A tryptophan stands out on one strand of this site in the single-stranded DNA-binding protein from Prevotella, among lysines, other aromatic residues and a polar loop. The binder is a 93-residue minibinder that meets the site with two helices.

Target sequence: MTTMNQFTVSGNLCADAQIKEFKNTTSKILRIGIFINSSRKVENKTITTSAIFNAERWVKKEEMSSFDFLKKGQLVSIKGFFKAENYTDKDTQKEKTVIKCIATEICPVEKTQRNNEEPEAKEEEQAEK

Starting binder: GEKKIIAELKDIVSSALELVDYFKKNGMTSEYDKKKFSDLYKEIESAFEKVKKDVGDSKELKKKYNNFSKILKKIGQEGFDSFEEIKKELENQ

Predicted complex (target, then binder):
């Protein structure tokens, strides 16, 4: 792969994660939506846009319990990549492009941060329940 | 009983059609999707084949198994192009 295709976003879940099952398989589709904000400065003002960012991933049955924390309001960080789907609408004969966001990593994020926290200290501690 | 086994066979074949329907609606153009579909379809085929041991010597069950096997094979070959026709064929079983 000679190009980069990845995203990293964080935000609070809009609702509990949704699960779609496929009978007679070992996998399910996990879907989440998070609130995200985008801010930029235009001269003396900060413009903030808020939207819902939807992501999905395939999850094996034996791994589903590791996603039980995905409840409404939970702050998460999502890493993944974009999947573009192109198709022709049979009724209009127009091409349509849909961008899907595939999550490869979904992690809880602490809401309170200390200014002196070192980002390179690798402390991937699961918070005790 | 035989009705329980026939229902199981139909359920497995129905799950294959549901998988095709999902990928038909959500995309099948990337290698990511093609590999995932292939892997899951093989799991469904494996589940179908495992029921064969329960068919035994029953003439009726063997006939039903073969009919559902043909439909399952058709789904794998042309399910994306002939979805509605195959769906009707399955409903007639």
């Amino acid at each position: 792969m000679t190009t980069m295709n990845q995203f990293t976003v964080s935000g609070n879940l809009c609702a509990d994660a949704q699960i779609k099952e496929f009978k007679n398989t070992t996998s399910k589709i996990l879907r989440i939506g998070i609130f995200i904000n985008s801010s930029r400065k235009v001269e003396n003002k900060t413009i903030t846009t808020s939207a819902i960012f939807n992501a999905e991933r395939w999850v094996k049955k034996e791994e589903m319990s590791s996603f039980d924390f995905l409840k409404k309001g939970q702050l998460v960080s999502i890493k993944g990549f974009f999947k573009a789907e192109n198709y022709t609408d049979k009724d209009t004969q127009k091409e349509k492009t849909v961008i899907k966001c595939i999550a490869t990593e979904i992690c809880p994020v602490e809401k309170t941060q200390r200014n002196n926290e070192e980002p390179e200290a690798k402390e991937e501690e699961q918070a005790e329940k | 009983g035989e009705k329980k086994i026939i229902a199981e066979l139909k359920d497995i074949v129905s799950s294959a059609l549901e998988l095709v329907d999902y990928f038909k609606k959500n995309g099948m153009t990337s290698e990511y999707d093609k590999k995932k579909f292939s892997d899951l379809y093989k799991e469904i085929e494996s589940a179908f084949e495992k029921v064969k041991k329960d068919v035994g010597d029953s003439k009726e069950l063997k006939k039903k198994y073969n009919n559902f096997s043909k439909i399952l094979k058709k789904i794998g070959q042309e399910g994306f192009d002939s979805f509605e026709e195959i769906k009707k064929e399955l409903e007639n079983q």

All structures and binding outcomes here are computed predictions, not measurements. At the start, the binder's first helix lies along target F22, K23 and N24, while its second covers target T25, T26, W58 and K83. Mutations always refer to the binder, and each trial is built on and compared with the best design so far, which changes only when mutations are kept.

Problem: How would F23W and G27H change the interaction with the target?

Solution: They are predicted to strengthen it, and both are kept. In the first helix, the larger ring of W23 touches target F22 as well as W58. In the loop between the helices, histidine supplies a side chain that rests against target Y87. Either new aromatic contact could explain the gain.

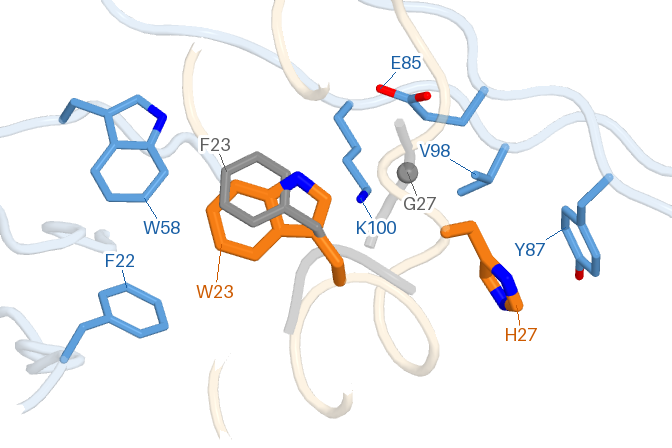
F23W and G27H near target F22, W58 and Y87, with old side chains gray, new ones orange and target residues blue. Only one of the repeated predictions is pictured each time, with dashes for its possible hydrogen bonds; the description keeps to bonds found in a majority of the models.

Problem: How would I12R and S30D change the binder's engagement with the target?

Solution: They strengthen predicted engagement and are carried forward. In the first helix, arginine hydrogen-bonds to target N24, which isoleucine only grazes. The loop aspartate turns simple contact with target K83 into a salt bridge, though it sits near the like-charged target E85.

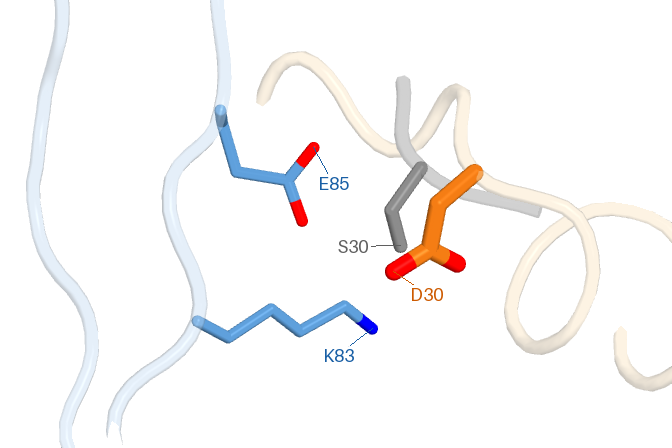
S30D beside target K83 and E85.

Problem: Do S15L and E43Y make a better or a worse binder?

Solution: A far worse one, by prediction. Leucine cannot make serine's hydrogen bond to target N24. In the second helix, tyrosine trades glutamate's hydrogen bonds to target T26 for one to the N24 backbone. Disrupting this polar network probably explains the loss.

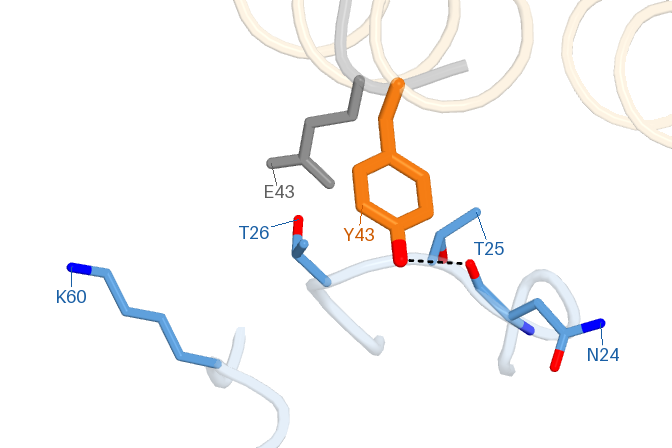
E43Y beside target N24, T25, T26 and K60.

Problem: What would Y32F and L40Y do to the interaction?

Solution: They are expected to weaken it greatly. Both second-helix positions still touch target W58, and Y40 even adds a hydrogen bond to target S27, so the contacts do not explain the drop.

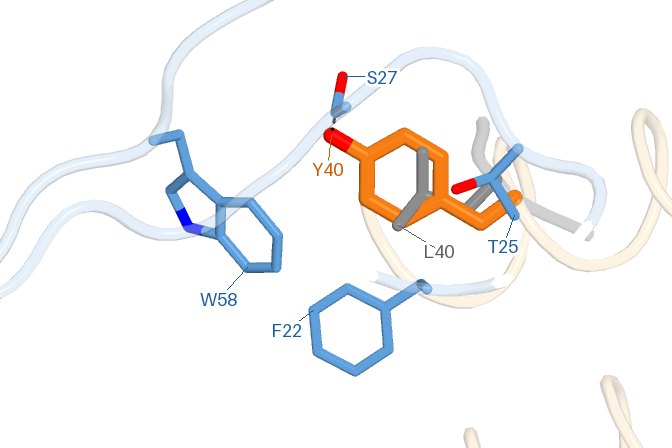
L40Y among target F22, T25, S27 and W58.

Problem: How does engagement respond to S15N and Y32L?

Solution: Modelled engagement stays about the same. Asparagine preserves the hydrogen bond to target N24, while leucine gives up tyrosine's contact with target W58. An aromatic ring at binder position 32 thus appears dispensable.

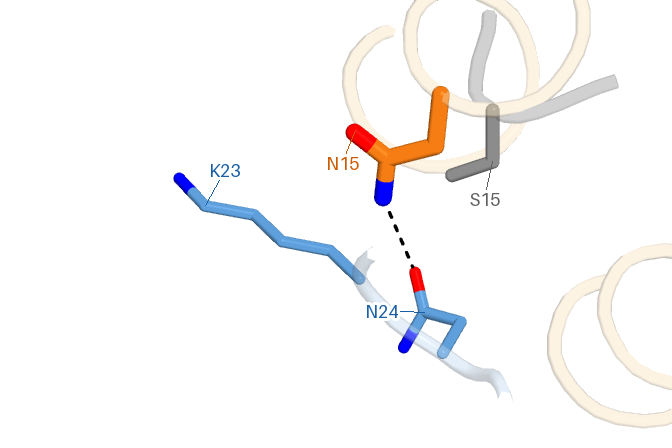
S15N beside target K23 and N24.

Problem: Is the binder better or worse with W23F and H27G?

Solution: It is predicted to be much worse. Restoring the starting residues removes their contacts with target F22 and Y87, and binder D30 loses its salt bridge to target K83. This mirrors the first trial, again without separating the two mutations.

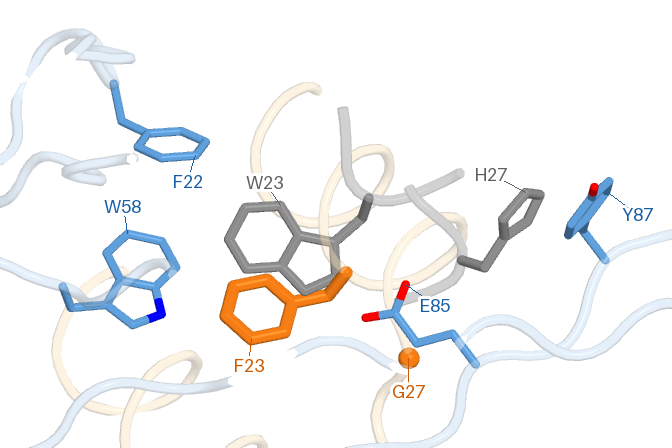
W23F and H27G near target F22, W58, E85 and Y87.

Problem: How would Y22W and K36W change the interaction?

Solution: They would weaken it, according to the prediction. In the first helix, W22 lacks tyrosine's hydrogen bond to target R31 and its contact with I29. In the second, W36 spreads across target S27, W58 and K60, while binder L40 and E43 lose some packing, possibly through crowding.

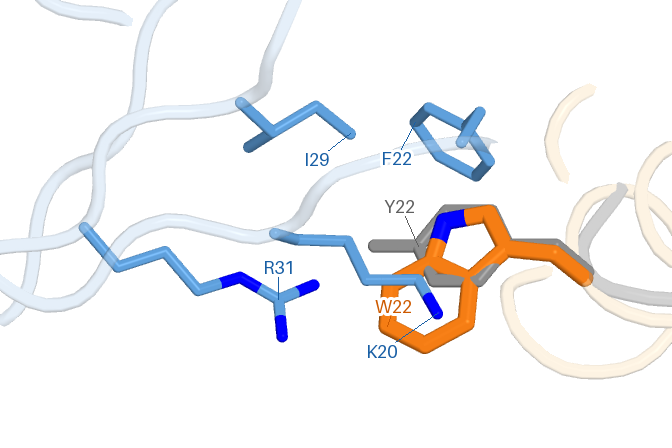
Y22W among target K20, F22, I29 and R31.

Problem: How would Y22F and H27G affect engagement?

Solution: Computed engagement falls sharply. Phenylalanine has no hydroxyl to offer target R31, and glycine has no side chain to lay against target Y87. This is another large loss involving H27G, which suggests that the histidine matters.

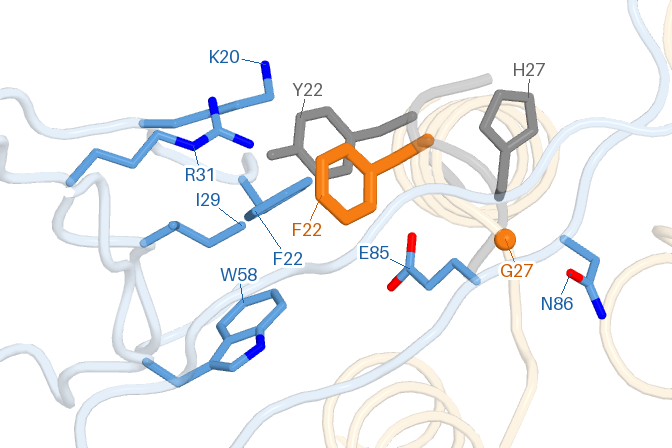
Y22F and H27G near target F22, I29, R31 and E85.

Problem: Would you expect a better or a worse binder from Y22W and T29S?

Solution: Neither; predicted binding is comparable. W22 lies against target K20, F22, I29 and R31, and the loop serine hydrogen-bonds to target E85. Since Y22W is tolerated here, K36W becomes the likelier cause of their earlier joint loss.

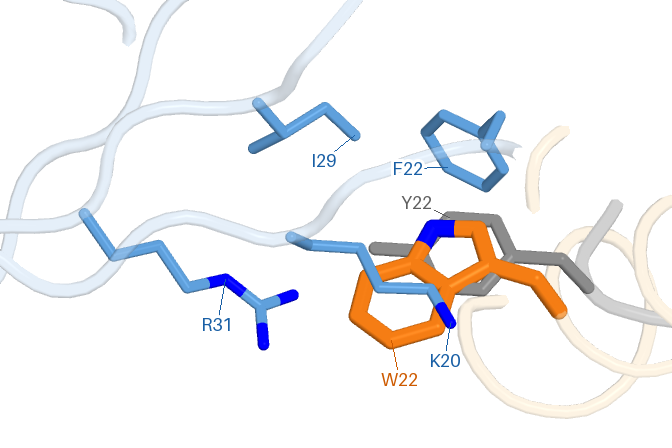
Y22W beside target K20, F22, I29 and R31.

Problem: How would R12S and S15N alter the interaction?

Solution: They are predicted to change it little. N15 still touches target K23 but loses the hydrogen bond to target N24, while S12 maintains its own. A small polar residue seems able to stand in for arginine here.

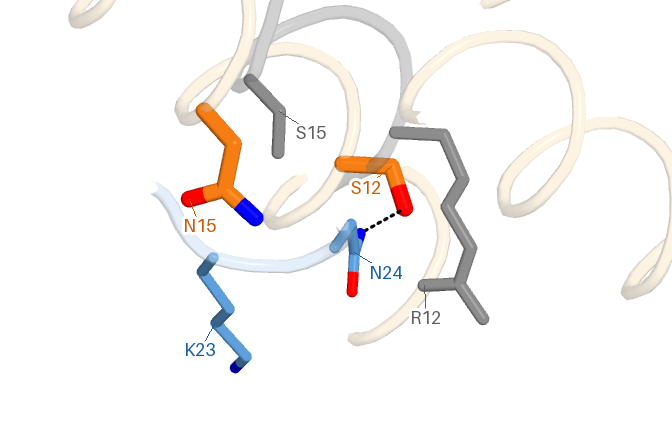
R12S and S15N beside target K23 and N24.

Problem: What happens to engagement with D33S and K36E?

Solution: It is predicted to weaken greatly. In the second helix, serine replaces a salt bridge to target K83 with a hydrogen bond. E36 still touches target W58 with its charge reversed, while binder Y32 slips off that ring. Either change in charge could be responsible.

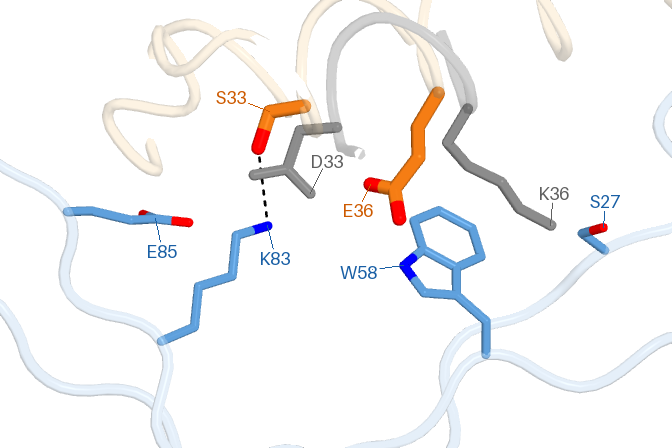
D33S and K36E near target W58, K83 and E85.

Problem: Do T29S and A47K give a better or a worse binder?

Solution: A worse one, as modelled. S29 only brushes target A84 and E85, while K47 in the second helix settles against target N24. Binder W23 loses contact with target F22, but these small shifts offer no clear explanation.

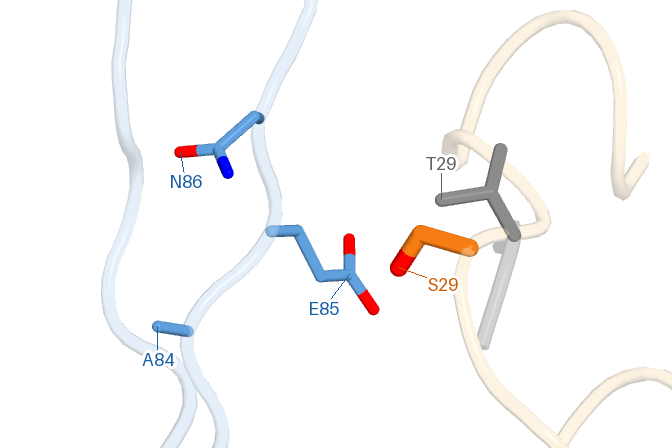
T29S beside target A84, E85 and N86.

Problem: What effect would Y22L and H27Y have on the interaction?

Solution: They are expected to weaken it severely. Leucine removes the ring lying against target K20, F22 and I29, and tyrosine enlarges the residue facing target Y87. The binder cannot be placed reliably on the target, so there are no new contacts to interpret.

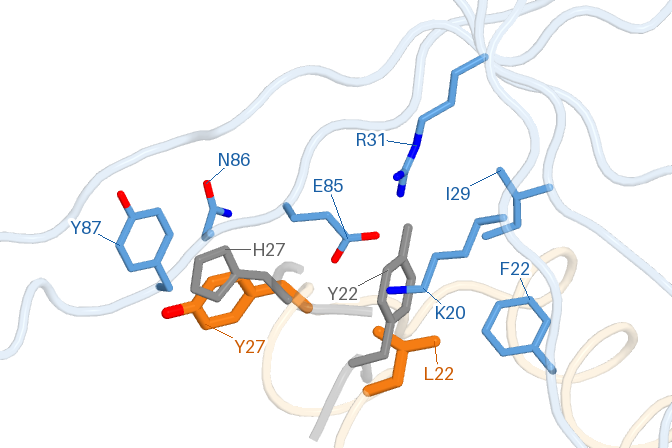
Y22L and H27Y with target K20, F22, R31 and Y87.

Problem: How would Y32I and E43A change engagement?

Solution: Predicted engagement drops steeply. Isoleucine leaves target W58, and alanine forfeits the hydrogen bonds to the side chain and backbone of target T26. Because the Y32L variant tolerates losing the same W58 contact, E43A is the likelier cause.

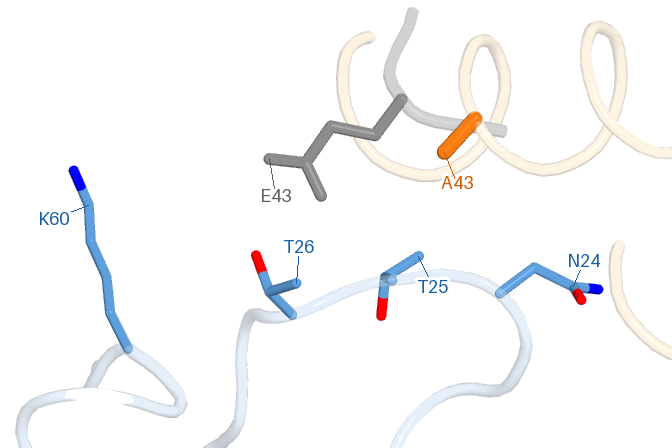
E43A near target N24, T25, T26 and K60.

Problem: Would R12Y and K36Q leave the binder better or worse?

Solution: Worse, in the prediction. Y12 touches target N24 without arginine's hydrogen bond. Q36 stays against target W58 but lacks lysine's charge. Either difference may matter, as may the lost hydrogen bond from the binder's N26 backbone to target K100.

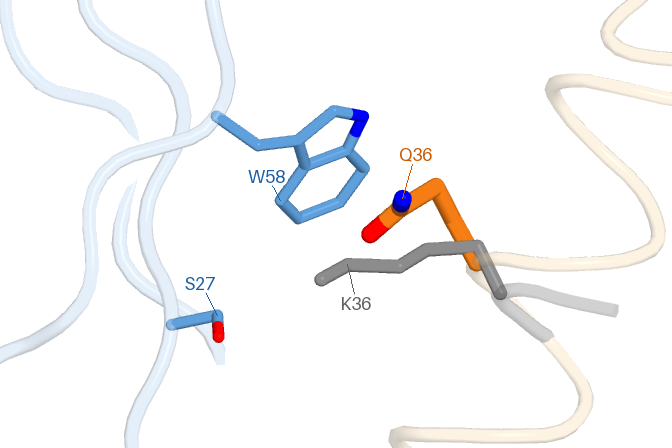
K36Q beside target S27 and W58.

Problem: How would H27P and K36V change the interaction?

Solution: The computed interaction is far weaker. Position 27 exchanges contact with target Y87 for a backbone hydrogen bond to target K83, and the binder's N26 and D30 lose their bonds to target K100 and K83. Rigid proline may reshape the loop, although valine, still touching target W58, could also contribute.

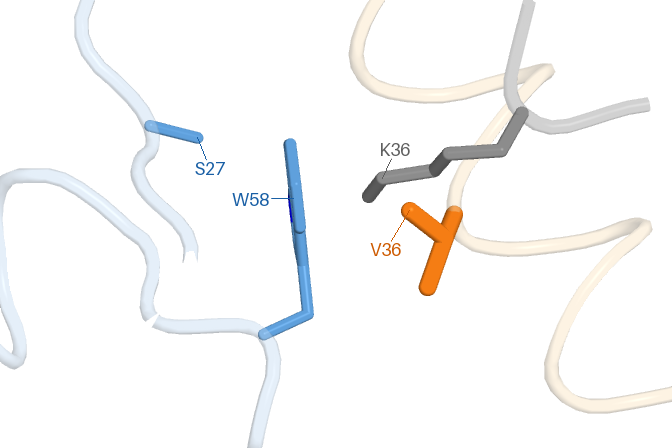
K36V beside target S27 and W58.

Problem: How would W23M and L40A affect engagement?

Solution: They strengthen predicted engagement, and both are kept. The smaller residues touch less: M23 retains only target W58, and A40 only target T25. However, binder H27 now reaches target V98 and makes a backbone hydrogen bond to target K100, while binder M28 meets target I29. Less bulk may let the loop settle closer.

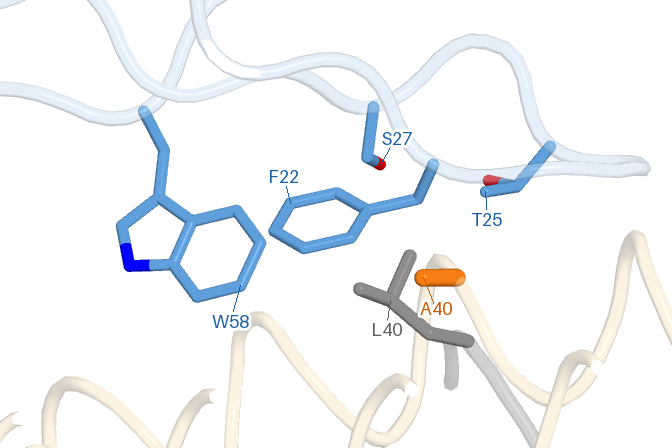
L40A among target F22, T25, S27 and W58.

Problem: Do E18H and A47Y turn this into a better or a worse binder?

Solution: Neither; expected binding is similar. Histidine removes a first-helix salt bridge to target K23, and neither new residue makes lasting contact with the target. Both positions appear peripheral.

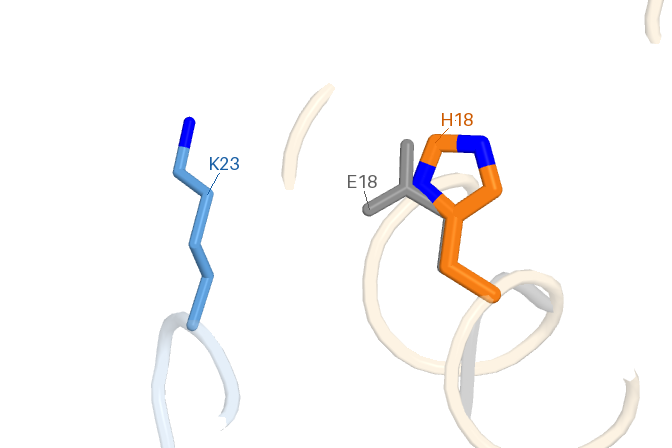
E18H near target K23.

Problem: What would Y22F and Y32R do to the interaction?

Solution: They are predicted to leave it about the same. The new phenylalanine stays against target K20 and F22 but loses the hydrogen bond to target R31, which binder N26 picks up, perhaps compensating. Arginine keeps only target F81 from tyrosine's broader patch.

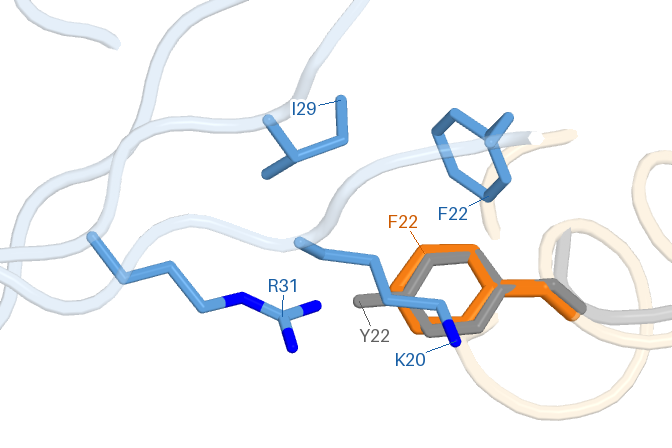
Y22F among target K20, F22, I29 and R31.

The best design overall comes from the W23M and L40A trial. Relative to the start it carries I12R, F23M, G27H, S30D and L40A, and it is predicted to bind far better, with a confidently modelled interface.

Final binder: GEKKIIAELKDRVSSALELVDYMKKNHMTDEYDKKKFSDAYKEIESAFEKVKKDVGDSKELKKKYNNFSKILKKIGQEGFDSFEEIKKELENQ

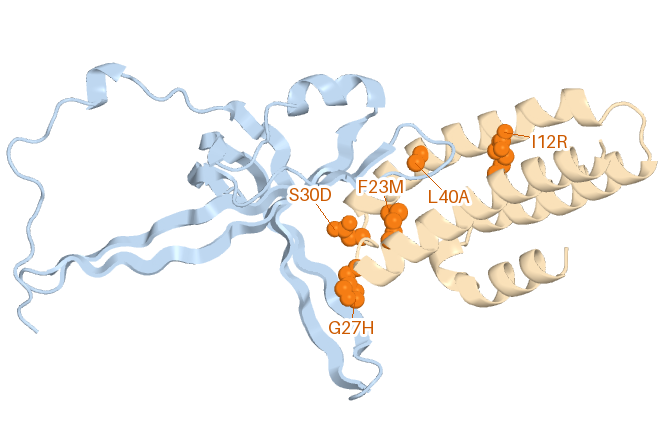
The final complex, with the target pale blue, the binder pale orange and side chains that differ from the start as orange spheres.

For this target, the predictions favor a binder whose loop lies against the strands, with histidine at 27 facing target Y87 and V98, and aspartates at 30 and 33 pairing with target K83. Along the target's polar loop, they favor hydrogen-bonding residues at binder positions 12 and 15 for N24, and glutamate at 43 for T25 and T26. Between these regions, they favor an aromatic ring at binder position 22 against target K20 and F22, methionine at 23 and lysine at 36 against target W58, and a small alanine at 40.

Binder positions 18 and 32 appear more forgiving. The changes to avoid are replacing H27, K36 or E43, removing the charge at 33, putting leucine at 15 or 22, and enlarging position 40. Because the mutations come in pairs, each of these single-position preferences remains an inference.